# Reading a nanobody interface with arsenate reductase

The target is arsenate reductase from Cysteiniphilum: MYRLYHNPRCSKSRAAFEFLTQNNYDVEVIEYLNTPLSQADILRISEKLTVAKHMLIRSGDDDFKALNINDVEKLSDSEIAEILVKTPKLMQRPILETTAKAAIARPLEDMIAILE

The starting binder is a nanobody, numbered sequentially along its chain: QVQLVESGGGSVQAGGSLRLSCAASGTTASDYVMGWFRQAPGKEREGVAALNEKRGLTYYADSVKGRFTVSLDNAKNTVYLQMNSLKPEDTALYYCAAREIVREDSPPPEPTYYWGQGTQVTVSA

In silico complex, binder last:
């Protein structure tokens, strides 16, 4: 079962959704701004990533900058999850999660590379 | 050593066509997600088209759908981007990229991209 963590207002998120549906992938679409993720969900996704885990955070967002975190790269997995549970808009999107892997589809090739 | 060499760029009037080539060596292109990216002056690099040939998956950015076609010639180990109905907005430096496919049987390292040097496409009004 594939899960797509989706924001319909984000053009890159819509591109990932369209790609998956046009290629007949069976995907559970999770609008994480409406159905918030648990800490366990975020930790599970984080363990499946092939990139640095802090990339889950939209660190250029003004709401993140207001947290005054000097070095996002040094955040632990649990600190990242805590931030994203408290402030879901800071989660990077889209994210494709498979049974064993996850990718942030920025660029879309990163998602395509983990599709089965 | 994976190497990607682009060719086929040039100048063309709006409405014209060009075909870009990306000759791959040191690897088999069908084992990668092969992509075309472009960067116009003062803009971020953007993905234009991608191909996972073994899974039969293609991607096109909205700005090029219906005009551009990506393909792979396995015998020549060469990826093509056919660009039709070119617009001045397509003017950019075009790059070929190869992105490692993530294998299920081992934990992947950080993903590796191999990049070509780029080929210039200039579309005049």
């Amino acid at each position: 079962m594939y899960r797509l963590y989706h924001n319909p207002r984000c053009s890159k998120s819509r591109a990932a959704f369209e790609f998956l549906t046009q290629n007949n992938y069976d995907v559970e679409v999770i609008e994480y701004l409406n159905t918030p993720l648990s800490q366990a969900d975020i930790l599970r996704i984080s363990e499946k990533l092939t990139v640095a885990k802090h990339m889950l955070i939209r660190s250029g967002d003004d709401d993140f900058k207001a947290l005054n975190i000097n070095d996002v790269e040094k955040l632990s997995d649990s600190e990242i999850a805590e931030i994203l549970v408290k402030t879901p808009k800071l989660m990077q999107r889209p994210i494709l999660e498979t049974t064993a892997k996850a990718a942030i589809a920025r660029p879309l090739e990163d998602m395509i590379a983990i599709l089965e | 050593q994976v190497q990607l060499v682009e060719s086929g760029g040039g100048s063309v009037q709006a409405g014209g066509s060009l075909r870009l080539s990306c000759a791959a060596s040191g690897t088999t292109a069908s084992d990668y997600v092969m992509g075309w990216f472009r960067q116009a002056p003062g803009k971020e690099r953007e993905g234009v088209a991608a191909l996972n040939e073994k899974r039969g998956l293609t991607y096109y950015a909205d700005s090029v759908k219906g005009r551009f076609t990506v393909s792979l010639d396995n015998a020549k180990n060469t990826v093509y981007l056919q660009m039709n109905s070119l617009k001045p907005e397509d003017t950019a430096l075009y790059y070929c990229a190869a992105r490692e496919i993530v294998r299920e049987d081992s934990p992947p390292p950080e993903p590796t991209y191999y990049w070509g040097q780029g080929t210039q496409v200039t579309v005049s009004a």

Every structure and binding outcome here comes from computation rather than experiment.

## The start of CDR3 and its neighbours

Round 1. What affinity change is expected with valine in place of the binder's Ala50, valine in place of Ile101 and asparagine in place of Val102?

Prediction: a large decrease. Originally, Ala50 rests on target Glu109, Ile101 grazes target Ala113, and Val102 lies against target Lys101 and Ile114. The variant has no reliable placement. Polar asparagine may suit that greasy contact poorly, but the swaps cannot be judged separately. The starting design remains the reference, the best so far, on which each round builds.

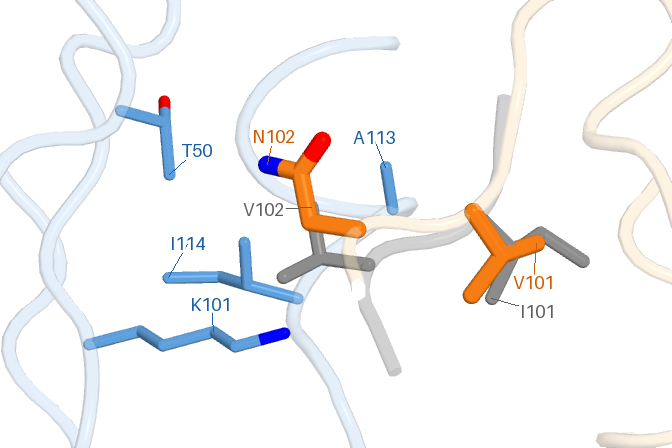
Asparagine in place of Val102 and valine in place of Ile101, with old side chains gray, new ones orange, and target Thr50, Lys101, Ala113 and Ile114 blue. The close-ups each come from a single predicted structure, whose polar contacts are dashed; only those that persist from model to model count as bonds in the text.

Round 2. Is the variant with tyrosine in place of binder Ile101 worse at binding than the reference?

Prediction: yes, worse. Isoleucine only brushes target Ala113, and the variant's position is uncertain, so the contacts do not explain the loss.

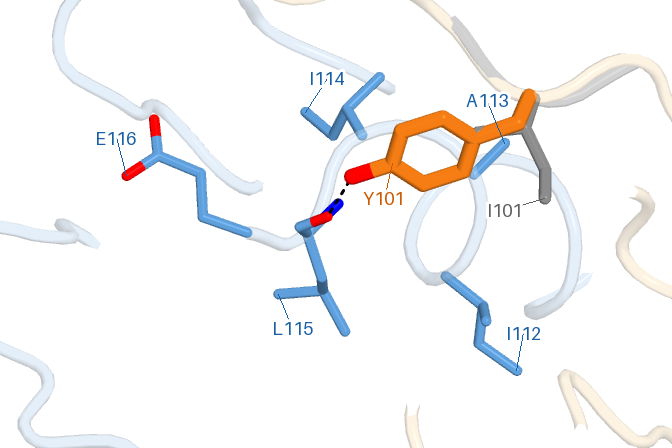
Tyrosine in place of Ile101, with target Ile112 through Glu116.

Round 3. With histidine in place of Gly35, tryptophan in place of Glu100 and glutamate in place of Arg103, would the binder hold on more firmly?

Prediction: no, far less firmly. The original residues scarcely reach the target, and no dependable complex emerges. Added bulk or altered charge might disturb the loops.

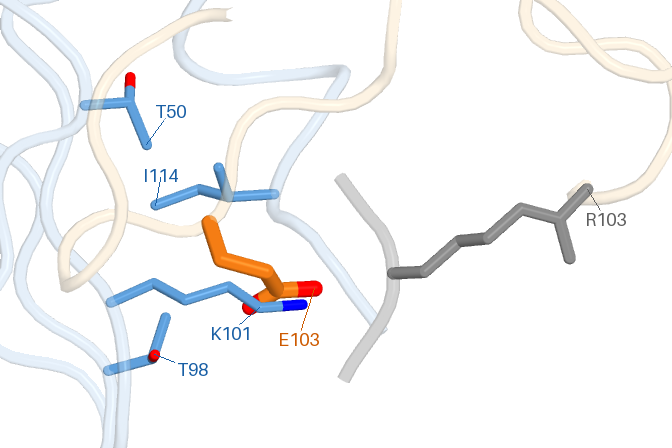
Glutamate in place of Arg103, overlaid on the earlier design's pose, with target Thr50, Thr98, Lys101 and Ile114.

## CDR2 and the body of CDR3

Round 4. Does phenylalanine in place of binder Leu57 tend to improve or spoil binding?

Prediction: it tends to spoil it badly. Leucine nestles among target Phe19, Asn23, Tyr25 and Leu115. The variant cannot be placed with confidence, which suggests that this largely hydrophobic patch has little room for a rigid ring.

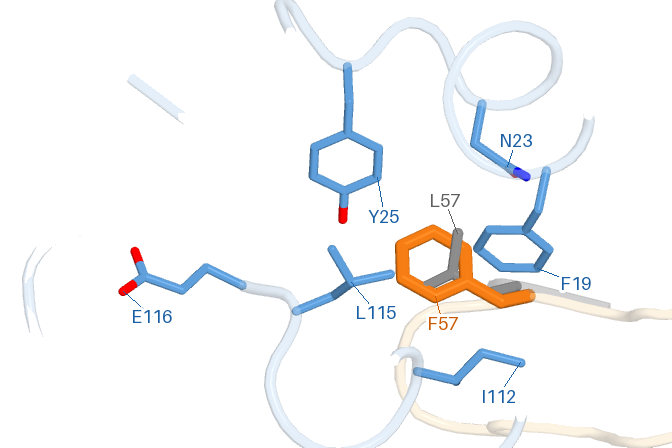
Phenylalanine in place of Leu57, with target Phe19, Asn23, Tyr25 and Leu115.

Round 5. What affinity change should we expect from tyrosine in place of binder Arg103?

Prediction: an increase. Both side chains only skim target Lys101, though removing a positive charge near a lysine may help. Elsewhere, binder Glu104 no longer sits close to the similarly charged target Glu116, and binder Pro108 eases off target Thr50. The benefit may therefore be indirect. Tyr103 is carried forward in the new reference.

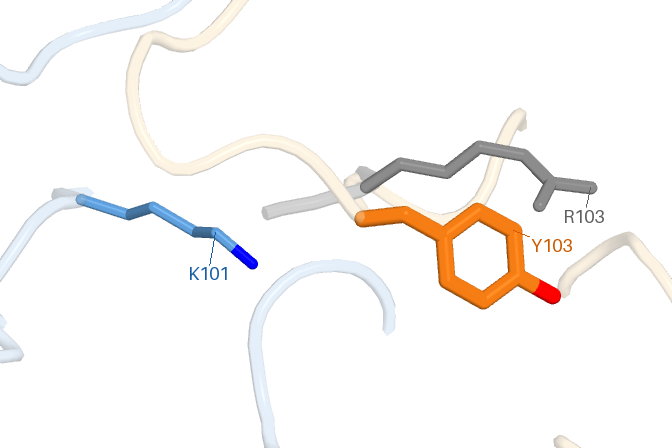
Tyrosine in place of Arg103, with target Lys101.

Round 6. With isoleucine in place of Val102, is the binder worse than the reference?

Prediction: yes, worse. Isoleucine keeps valine's packing against target Lys101 and Ile114 and its backbone pairing with target Ala113, but loses a backbone hydrogen bond to that lysine. The extra carbon may nudge a closely fitted loop.

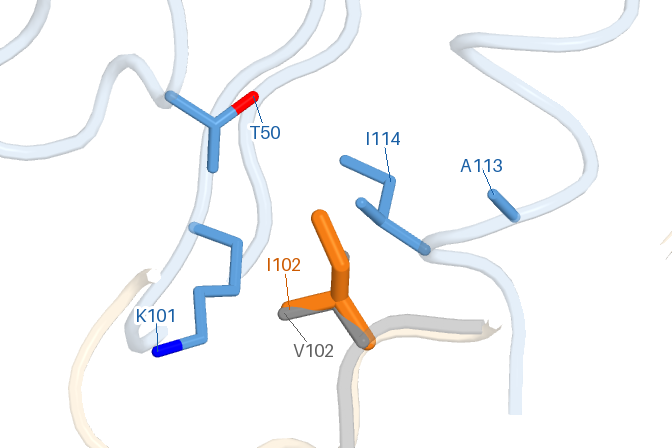
Isoleucine in place of Val102, with target Thr50, Lys101, Ala113 and Ile114.

Round 7. Given histidine in place of Glu100, would the binder grip more firmly?

Prediction: no, much less firmly. Glutamate makes only glancing contact with target Ala113, and the variant yields no trustworthy arrangement, leaving the drop unexplained.

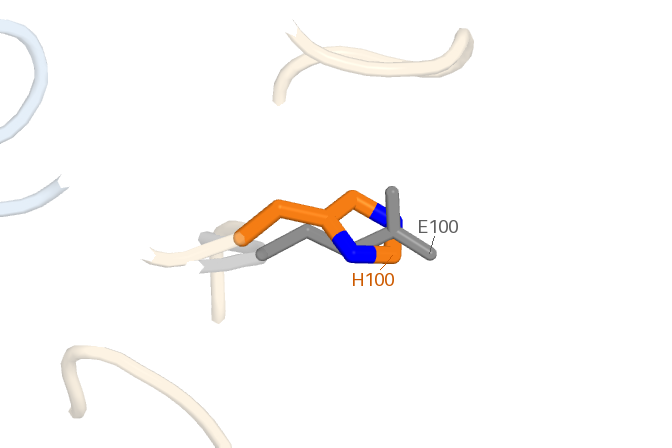
Histidine in place of Glu100, overlaid on the earlier design's pose, with no target residue near enough to draw.

## The CDR3 prolines

Round 8. Do isoleucine in place of binder Pro108, isoleucine in place of Pro109 and leucine in place of Pro111 improve or spoil binding?

Prediction: they spoil it severely. Pro111 leans on target Thr50, which the other two hardly reach, and the variant's placement is unresolved. Proline restricts the backbone, so losing three may leave the loop too floppy.

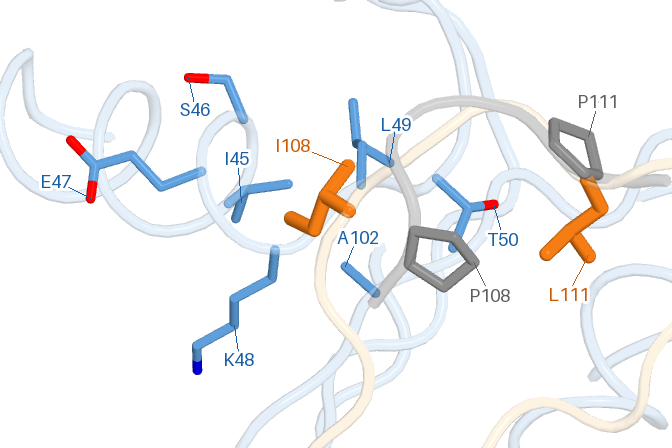
Isoleucine in place of Pro108 and leucine in place of Pro111, overlaid on the earlier design's pose, with target Ile45 through Thr50.

Round 9. How is affinity expected to change with threonine in place of binder Pro111?

Prediction: no change to speak of. Threonine trades packing on target Thr50 for a hydrogen bond to its backbone and contact with target Val51. Binder Glu104 gains hydrogen bonds to target Thr98 and Ala100 but again approaches target Glu116, while binder Val102 loses its bond to target Lys101. Gains and losses may cancel, and the reference keeps proline.

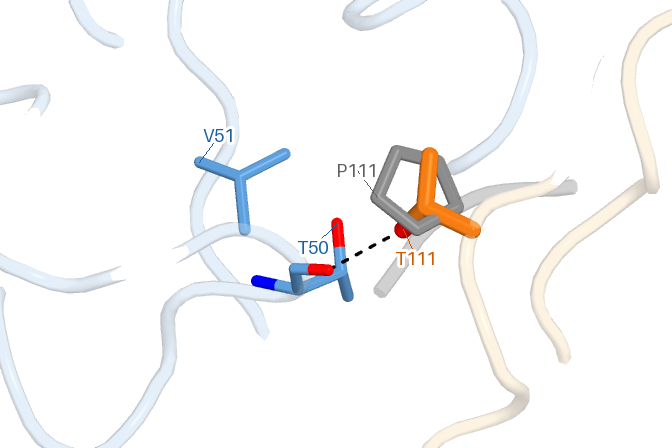
Threonine in place of Pro111, with target Thr50 and Val51.

## Around the target's C-terminal helix

Round 10. Is the variant with isoleucine in place of binder Leu57 a poorer binder than the reference?

Prediction: yes, poorer. Isoleucine still meets target Phe19 and Leu115 but gives up Asn23 and Tyr25, and a new hydrogen bond from binder Lys65 to target Gln22 appears not to compensate. Since the two side chains are isomers, shape probably matters here as well as greasiness.

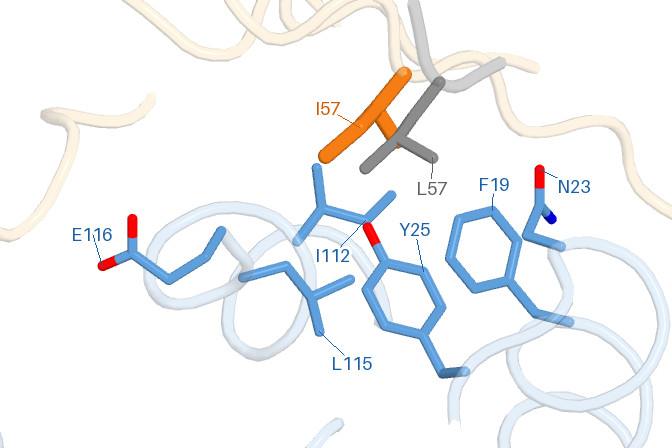
Isoleucine in place of Leu57, with target Phe19, Asn23, Tyr25 and Leu115.

Round 11. With lysine in place of Arg55, leucine in place of Pro108 and aspartate in place of Tyr113, would the binder hold more firmly?

Prediction: no, far less firmly. In the reference, Arg55 hydrogen-bonds to the backbone of target Leu115, Pro108 grazes target Thr50, and Tyr113 both touches and hydrogen-bonds to target Asp110. The variant gives no credible complex. Aspartate facing aspartate could repel, though any of the swaps may contribute.

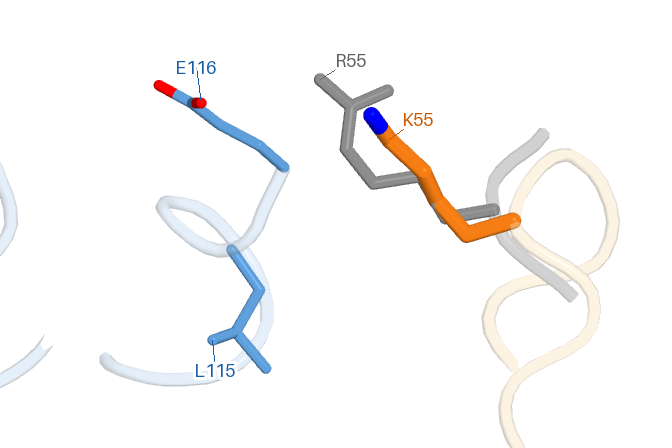
Lysine in place of Arg55, with target Leu115 and Glu116.

Round 12. Would you expect phenylalanine in place of binder Gly35, arginine in place of Tyr103 and phenylalanine in place of Tyr113 to improve or spoil binding?

Prediction: they spoil it greatly. The binder cannot be reliably positioned, and there are three suspects. A ring replaces glycine near target Glu109, the swap from round 5 is undone, and binder position 113 loses the hydroxyl it offers target Asp110.

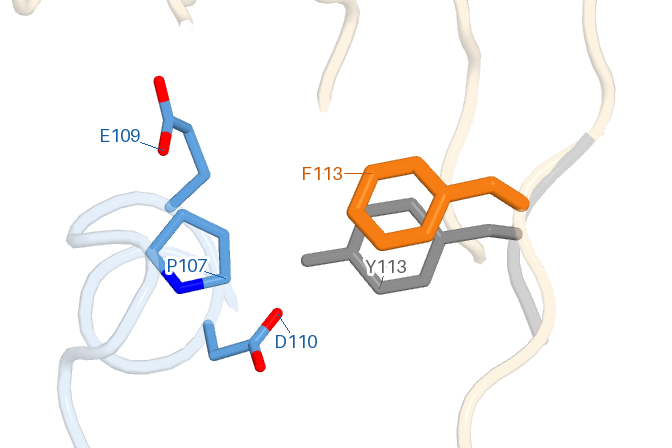
Phenylalanine in place of Tyr113, with target Pro107, Glu109 and Asp110.

## Across the binding loops

Round 13. What affinity change is expected with histidine in place of binder Glu100, asparagine in place of Glu104 and arginine in place of Pro107?

Prediction: an increase. His100 and Asn104 touch the target only lightly, as the glutamates do, and Arg107 gives up proline's contact with target Thr50 without finding a steady partner. Elsewhere, binder Arg99 settles against target Asp110, binder Pro108 returns to target Thr50, and binder Ser106 takes over from Val102 in hydrogen-bonding to target Lys101.

Shedding negative charge near the target's acidic residues may help, but no single swap can take the credit. His100 alone is strongly unfavorable in round 7, so context seems to matter. All three swaps enter the new reference.

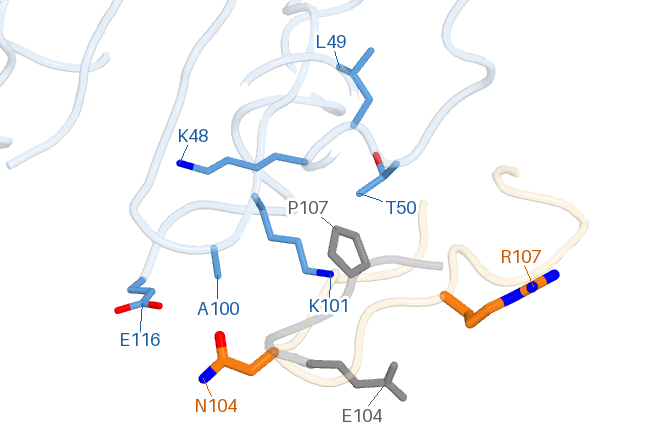
Asparagine in place of Glu104 and arginine in place of Pro107, with target Thr50, Ala100, Lys101 and Glu116.

Round 14. Is the variant with asparagine in place of binder Tyr113 worse at binding than the reference?

Prediction: yes, worse. Tyrosine's packing and hydrogen bond with target Asp110 vanish, presumably because asparagine is too short to reach. Binder Asn104 gains a hydrogen bond to target Glu116, while binder Ser106 loses its bond to target Lys101.

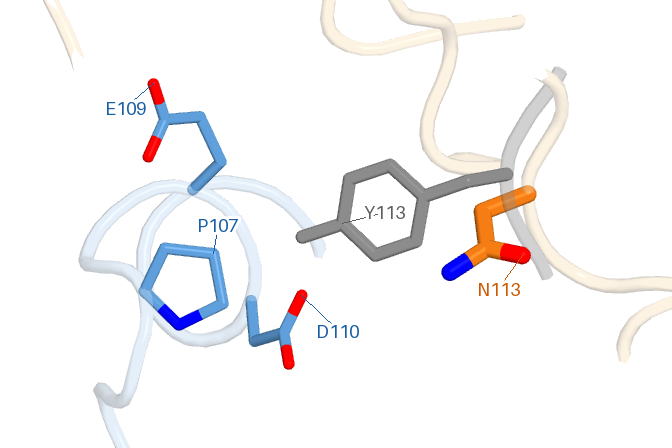
Asparagine in place of Tyr113, with target Pro107, Glu109 and Asp110.

Round 15. Given alanine in place of Leu57, phenylalanine in place of Tyr103 and aspartate in place of Asn104, would the binder cling more firmly?

Prediction: no, much less firmly. Of the three, only Leu57 makes substantial contact, against target Phe19, Asn23 and Leu115. No convincing pose emerges. Alanine may leave a gap and aspartate may repel target Glu116, but neither effect is isolated.

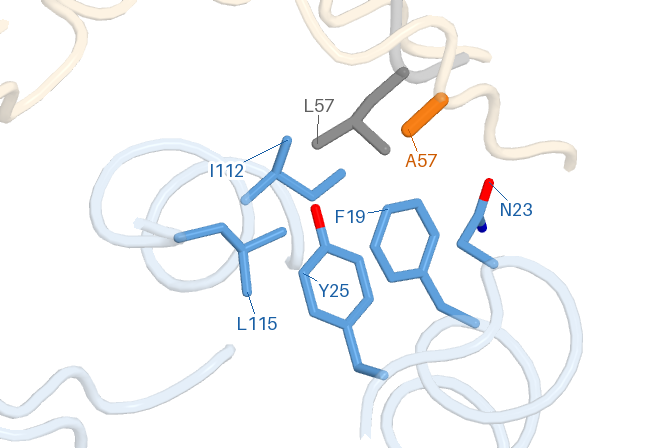
Alanine in place of Leu57, with target Phe19, Asn23, Tyr25 and Leu115.

Round 16. Do alanine in place of binder Val33, leucine in place of Ala50 and tryptophan in place of Tyr59 tend to improve or spoil binding?

Prediction: they tend to spoil it badly. Val33 covers target Glu109, Ile112 and Ala113; Ala50 meets target Glu109; and Tyr59 lies on target Phe19, Leu108 and Ile112. The variant's geometry is uncertain, but shrinking one side chain while enlarging two plausibly upsets a close fit.

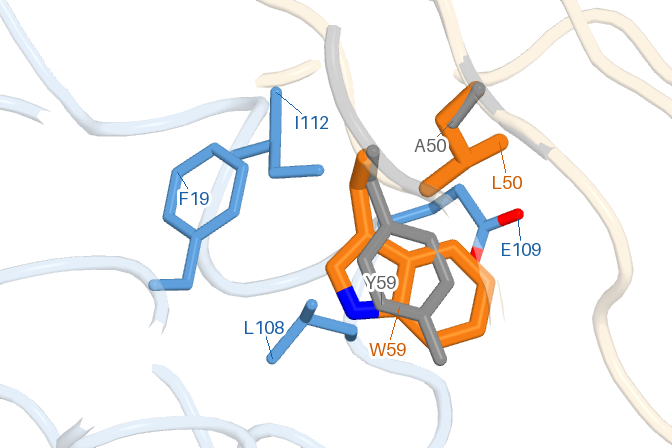
Tryptophan in place of Tyr59 and leucine in place of Ala50, overlaid on the earlier design's pose, with target Phe19, Leu108, Glu109 and Ile112.

## The whole interface

The best design is the reference from round 13: QVQLVESGGGSVQAGGSLRLSCAASGTTASDYVMGWFRQAPGKEREGVAALNEKRGLTYYADSVKGRFTVSLDNAKNTVYLQMNSLKPEDTALYYCAARHIVYNDSRPPEPTYYWGQGTQVTVSA

It carries His100, Tyr103, Asn104 and Arg107 and is predicted to bind far better than the start, with moderate confidence in the modelled interface.

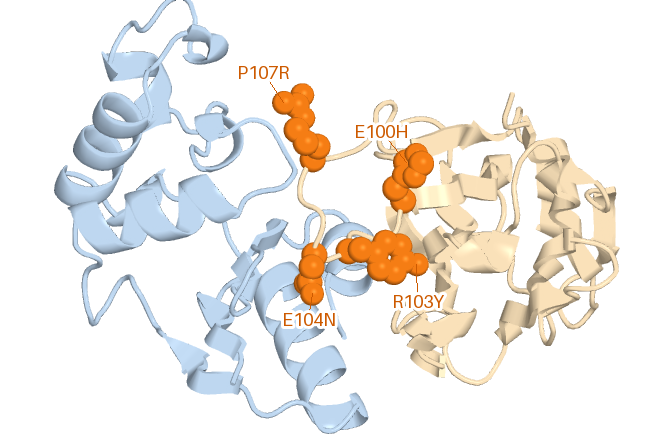
The final complex, with the target pale blue, the binder pale orange and side chains that differ from the start as orange spheres.

What does this target want from a binder? The predictions favor closely fitted hydrophobic side chains: leucine at binder position 57, against target Phe19 and Leu115, and valine at 102, against target Lys101 and Ile114. They also favor binder Tyr113 reaching target Asp110, which forms a salt bridge with binder Arg99. The binder's Val33, Phe37, Ala50 and Tyr59 supply further packing, although neither they nor Arg99 are tested individually.

The predicted gains come from the edge of the interface in CDR3, with tyrosine at 103 and with His100, Asn104 and Arg107 as a set. The predictions argue against phenylalanine or isoleucine at binder position 57, tyrosine at 101, isoleucine at 102, a short polar residue at 113, histidine at 100 on its own, and replacing the prolines at 108, 109 and 111 all at once.